The target is an HTH cro/C1-type domain-containing protein from Enterococcus, possibly a single domain of it: MLVINLNRLKAERIANDMSEADLAEKLGISASIIYKYENGSRRISVDTFCKIADVLGFDESNINIFFTTKRD

The starting design is an 89-residue minibinder: MIEEIERLIREGDDESARRALERIARLIRSAPALSPEHRANLEALVEGYEDSGANIRRLLLSIARYIDRVDLDPGVRERILRIIREELQ

Modelled complex:
Amino acid sequence: MLVINLNRLKAERIANDMSEADLAEKLGISASIIYKYENGSRRISVDTFCKIADVLGFDESNINIFFTTKRD
Amino acid sequence: MIEEIERLIREGDDESARRALERIARLIRSAPALSPEHRANLEALVEGYEDSGANIRRLLLSIARYIDRVDLDPGVRERILRIIREELQ
């Protein structure tokens, strides 16, 4: 099953020199929500994921990097 | 000096970047000086480098940026940078 690689999402945020608070500010949400996205306790909507990817500098040509196959 | 490394990666070819990623992946798995957090993040950044259609140079760019941003063991950081320079010069 194809899922969002949450470890990569976090690592790419850090690679962009952004704290959880920095990303939250760009999205207009609280930093605690970013934390929950990254640890998997809160599901990310497609719309929100697209905004995150855009903020991190990804587009349709390379956004596939964030997806992985979930194993048992 | 991150700008120099970023230029090398952007100007390099995919085969050179793949060789660099292979060496970096092996380093990440074996390096005892990596914290569990840094190891997990770096492993996530190299994930999929063997896959067809992988965005190879983007993966390598993300790794270079990550090690520039975090408090990583200097020995591990330097080894990763050396691999990048050796393969993409």

The site centres on a target helix, where the nonpolar Ala11, Ile14 and Ala15 lie among Asn7, Arg8, Lys10 and Glu12, with Asp17 in the following loop. The target's Phe58, Asn62 and Ile65 form a second patch. The binder meets these surfaces with its third and fourth helices. Every statement about binding here comes from scoring predicted structures, with nothing measured.

## Design 1: position 69

Problem: In binder helix 4, Arg69 touches the target's Ala15 and forms a salt bridge with its Asp17. What does Arg69 to Trp do?

Solution: The modelled interface is about as good as before, so Arg stays. Trp rests against target Asp17 without the charge pair, suggesting that this bridge is dispensable.

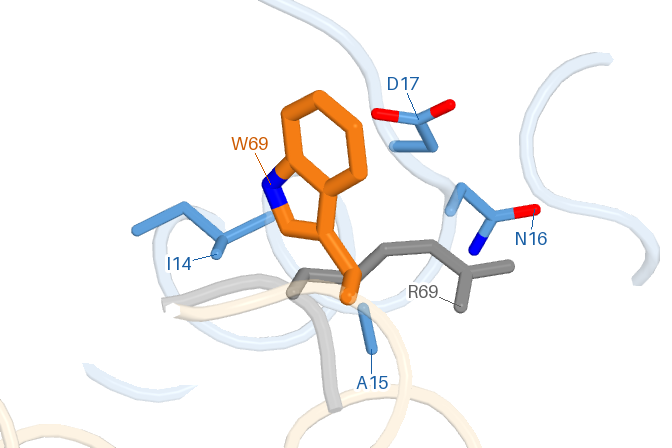
Arg69 to Trp, with the old side chain gray, the new one orange and target residues, including Ala15 and Asp17, blue. Dashes in these pictures mark polar contacts in a single prediction; the text follows the consensus of the predictions, so the two can differ.

## Design 2: positions 41, 58 and 66

Problem: Binder Asn41, in helix 3, touches target Ala11, while Arg58 and Tyr66, in helix 4, touch target Phe58 and Ile14. How do Asn41 to Val, Arg58 to Lys and Tyr66 to Leu fare?

Solution: The calculation disfavors them. It finds no reliable placement for the binder, so contacts cannot explain why.

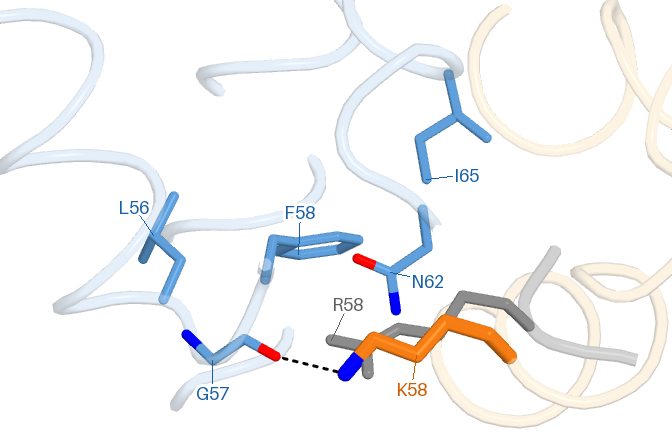
Arg58 to Lys beside target Gly57 and Phe58.

## Design 3: position 69

Problem: Binder Arg69 still lies against target Ala15 and Asp17. What about Arg69 to Lys?

Solution: The modelled interface improves, and Lys is carried forward. It keeps the positive charge and touches target Asp17, but no new contact accounts for the gain.

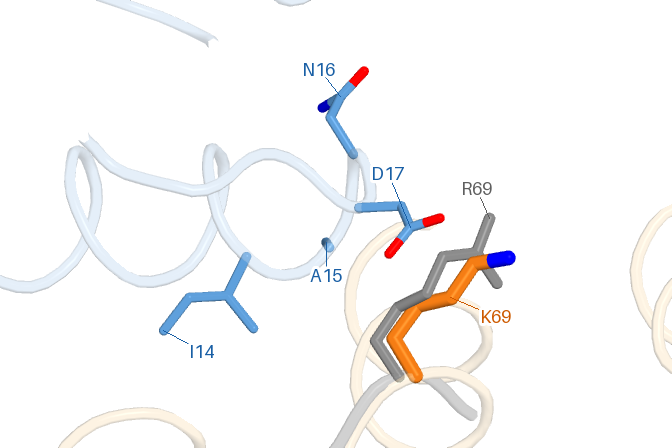
Arg69 to Lys beside target Ala15 and Asp17.

## Design 4: positions 58 and 65

Problem: In helix 4, binder Arg58 and Arg65 meet target Phe58 and Ala15, respectively. What follows from Arg58 to Lys with Arg65 to Leu?

Solution: The modelled interface deteriorates, and both arginines stay. The replacements keep those partners, but binder Asn55 loses its hold on target Asn64 and Ile65, so the cost may be indirect.

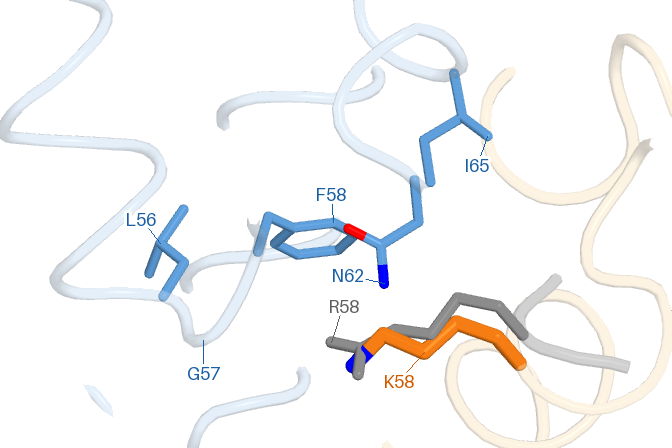
Arg58 to Lys near target Phe58 and Ile65.

## Design 5: positions 41 and 55

Problem: Binder Asn41 touches target Ala11. In helix 4, binder Asn55 touches target Asn62 and Ile65 and hydrogen-bonds to Asn64. What do Asn41 to Leu and Asn55 to Asp bring?

Solution: The pair is favored by the calculation and kept. Leu spans target Asn7, Lys10 and Ala11, and binder Tyr66 also reaches Ala11. Since Asp only grazes target Asn62, nonpolar packing is a plausible cause, though neither replacement is tested alone.

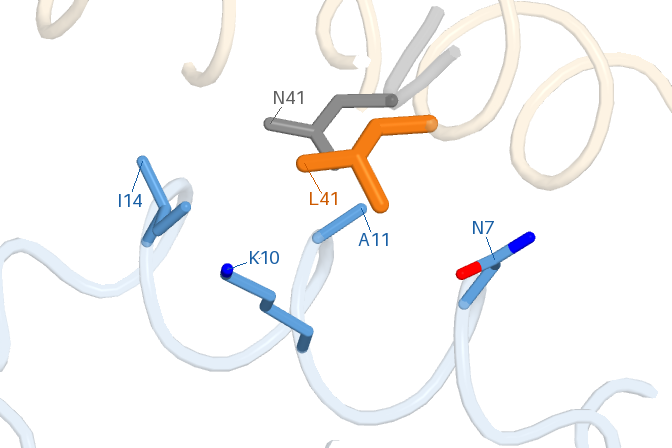
Asn41 to Leu beside target Asn7, Lys10 and Ala11.

## Design 6: positions 55, 59 and 69

Problem: Along binder helix 4, Asp55 grazes target Asn62, Leu59 touches target Ile65, and Lys69 now forms a salt bridge with target Asp17. What happens with Asp55 to Leu, Leu59 to Lys and Lys69 to His?

Solution: The modelled interface improves, making this the best design so far. Leu settles against target Asn62, Lys keeps the Ile65 contact, and His touches target Ala15 and Asp17, hydrogen-bonding to the Ala15 backbone. A closer fit may be responsible, but the credit cannot be divided.

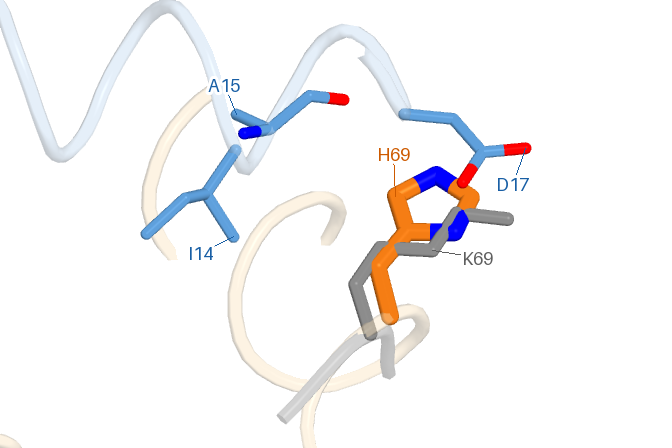
Lys69 to His beside target Ala15 and Asp17.

## Design 7: positions 41, 55 and 59

Problem: Binder Leu41 covers target Asn7, Lys10 and Ala11, while binder Leu55 and Lys59 meet target Asn62 and Ile65. How do Leu41 to Phe, Leu55 to Ala and Lys59 to Gln compare?

Solution: They are strongly disfavored by the calculation and dropped. All three positions keep their partners, but binder Glu37 loses its salt bridge to target Lys10. Perhaps the bulky ring disturbs that lysine.

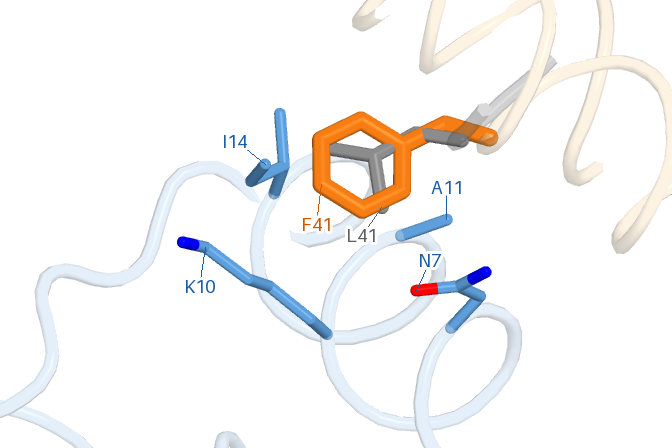
Leu41 to Phe beside target Lys10 and Ala11.

## Design 8: position 40

Problem: Binder Ala40, in helix 3, just brushes target Asn7. Does Ala40 to Val matter?

Solution: The calculation sees little difference, and Ala stays. Val makes fuller contact with Asn7, possibly offset at target Arg8, which loses a hydrogen bond to binder Glu47 and lies near the like-charged binder Lys59.

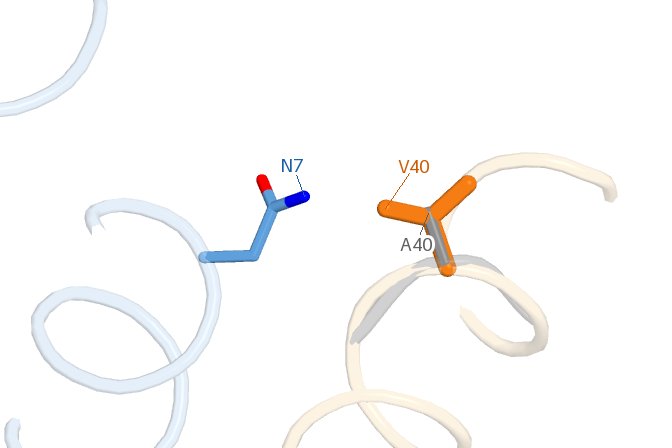
Ala40 to Val beside target Asn7.

## Design 9: position 49

Problem: Tyr49, in a binder loop, leans on target Leu2 and Thr68. What does Tyr49 to Phe change?

Solution: The modelled interface holds level, so Tyr remains. Phe touches target Leu2 and Thr69, and the hydroxyl appears to contribute little.

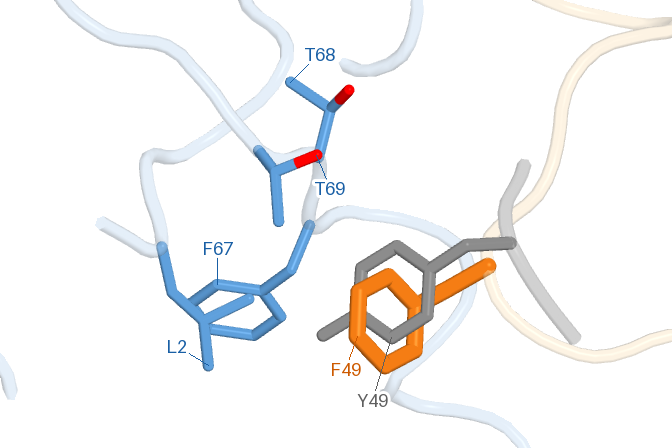
Tyr49 to Phe near target Leu2, Thr68 and Thr69.

## Design 10: positions 37, 55 and 66

Problem: Binder Glu37, in helix 3, pairs with target Lys10. Binder Leu55 meets target Asn62, and binder Tyr66 covers target Ala11 and Ile14. What comes of Glu37 to Ile, Leu55 to Ile and Tyr66 to Val?

Solution: The modelled interface deteriorates sharply, and none is kept. Positions 55 and 66 retain their partners, but Ile37 makes no lasting contact. The missing salt bridge is a likely contributor.

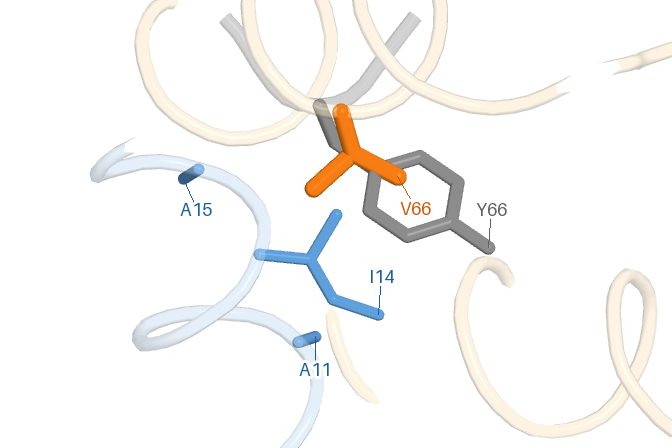
Tyr66 to Val beside target Ala11, Ile14 and Ala15.

## Design 11: positions 41, 44 and 66

Problem: Binder Leu41 and Tyr66 share target Ala11. In helix 3, binder Ala44 sits against target Asn7 and Arg8. What is the effect of Leu41 to Thr, Ala44 to Gln and Tyr66 to Trp?

Solution: The calculation heavily disfavors the set. Thr finds no stable partner, Gln keeps a backbone hydrogen bond to target Arg8 but loses the packing, and Trp trades target Ala11 for Ala15. The bridge to target Lys10 also disappears, suggesting that helix 3 is less well seated.

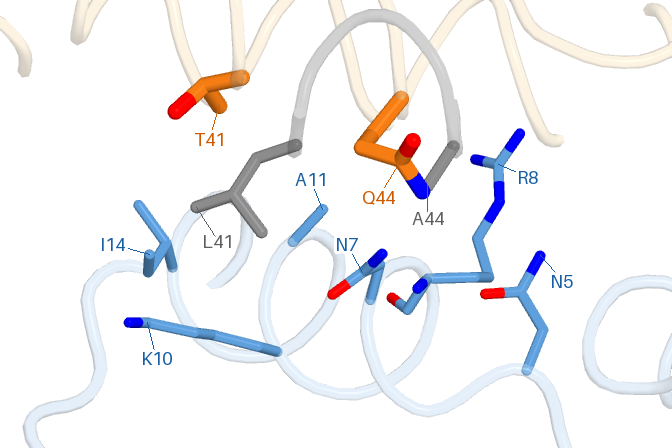
Ala44 to Gln and Leu41 to Thr near target Asn7, Arg8 and Ala11.

## Design 12: position 69

Problem: Binder His69 touches target Asp17 and hydrogen-bonds to the backbone of target Ala15. Where does His69 to Lys lead?

Solution: The calculation rates the two about equally, and His stays. Lys exchanges the hydrogen bond for a salt bridge with Asp17. This suggests that the gain in design 6 owes more to its other replacements.

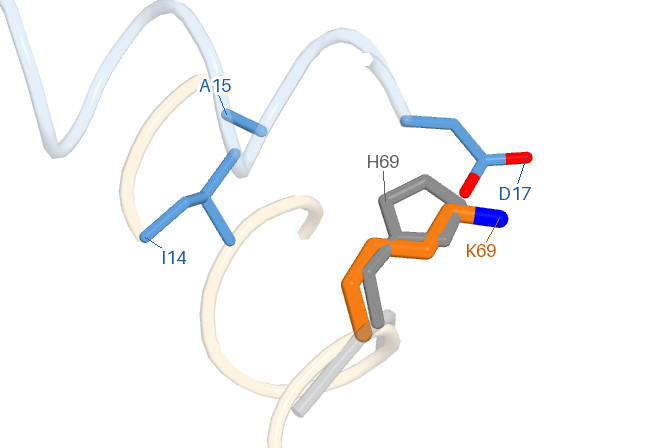
His69 to Lys beside target Ala15 and Asp17.

## Design 13: positions 37 and 59

Problem: Binder Glu37 pairs with target Lys10, and binder Lys59 lies on target Ile65. What about Glu37 to Pro with Lys59 to Glu?

Solution: The modelled interface deteriorates greatly, so both are dropped. Pro has no steady partner, and Glu only skims target Arg8 and Ile65. The lost bridge, weaker packing and proline's tendency to disturb helices could each contribute.

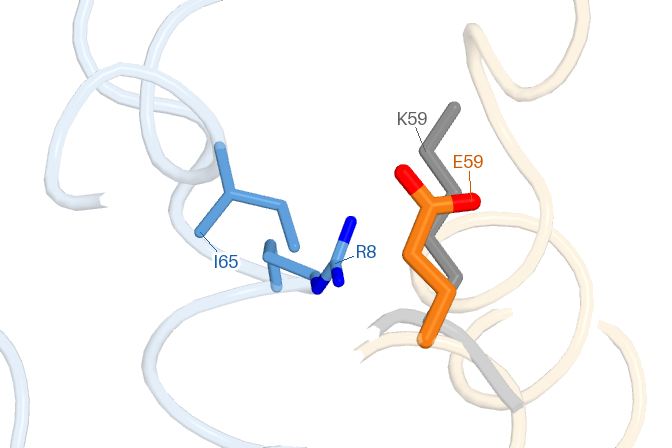
Lys59 to Glu near target Arg8 and Ile65.

## Design 14: positions 37, 44 and 58

Problem: Binder Glu37 and Ala44 engage target Lys10, Asn7 and Arg8, while binder Arg58 touches target Phe58 and hydrogen-bonds to the Gly57 backbone. How do Glu37 to Tyr, Ala44 to Val and Arg58 to Glu fare?

Solution: This design is strongly disfavored by the calculation and set aside. No dependable binding arrangement emerges, so blaming the removed or reversed charge, or the added bulk, is conjecture.

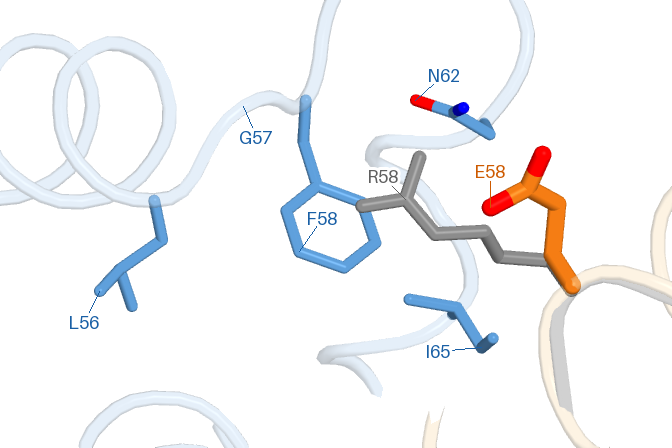
Arg58 to Glu, laid onto the earlier design's pose, near target Gly57 and Phe58.

## Design 15: position 49

Problem: Binder Tyr49 still rests on target Leu2 and Thr68. What does Tyr49 to Pro do?

Solution: The modelled interface improves, and Pro joins the best design so far. It contacts different target residues, Asn64 and Ile65. Its ring restricts the backbone and may hold the loop against this patch.

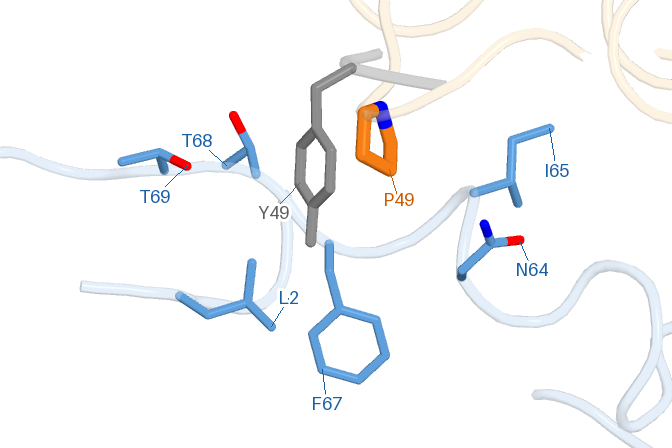
Tyr49 to Pro near target Leu2, Asn64 and Ile65.

## Design 16: positions 47 and 49

Problem: In the binder loop, Glu47 hydrogen-bonds to target Asn5 and Arg8, and Pro49 touches target Asn64 and Ile65. What follows from Glu47 to Thr with Pro49 to Trp?

Solution: The calculation disfavors the pair, and neither is kept. Thr retains the backbone bond to target Arg8 but loses Asn5, while Trp turns to target Leu2 and Thr69. Either change could explain the decline.

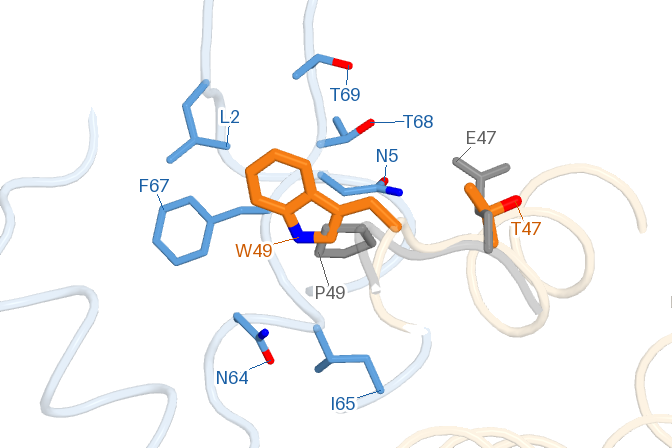
Pro49 to Trp and Glu47 to Thr near target Leu2, Asn5 and Ile65.

## What this target wants

Design 15 is the best overall, with a confidently predicted interface that is favored far above the start. It carries Leu41, Pro49, Leu55, Lys59 and His69: MIEEIERLIREGDDESARRALERIARLIRSAPALSPEHRALLEALVEGPEDSGALIRRKLLSIARYIDHVDLDPGVRERILRIIREELQ

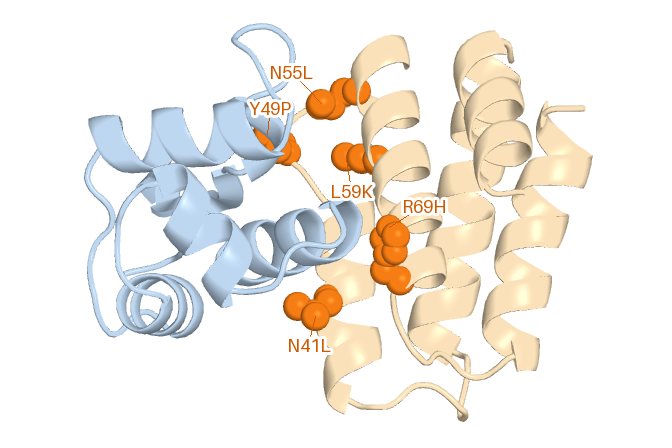
The final complex, with the target pale blue, the binder pale orange and side chains that differ from the start as orange spheres.

The predictions favor nonpolar cover over target Ala11 and Ile14, supplied by binder Leu41, Leu45 and Tyr66, with a small Ala44 alongside. Around that core they favor polar partners: binder Glu37 for target Lys10, Glu47 for target Asn5, Ser62 for target Glu12, and Arg58 for the target backbone at Leu56 and Gly57. Binder Leu55 and Lys59 lay their carbon chains on target Ile65.

Single replacements give the clearest guidance. At binder position 49, Pro is favored over Tyr, and at 69, Lys is favored over Arg, with His about equal to Lys.

The predictions argue most against losing the salt bridge to target Lys10, since every large decline loses either that bridge or a reliable placement altogether. Designs that replace binder Arg58 or Tyr66, enlarge Ala44, or put Val, Thr or Phe at position 41 are also disfavored, although each of these warnings comes from several replacements made together.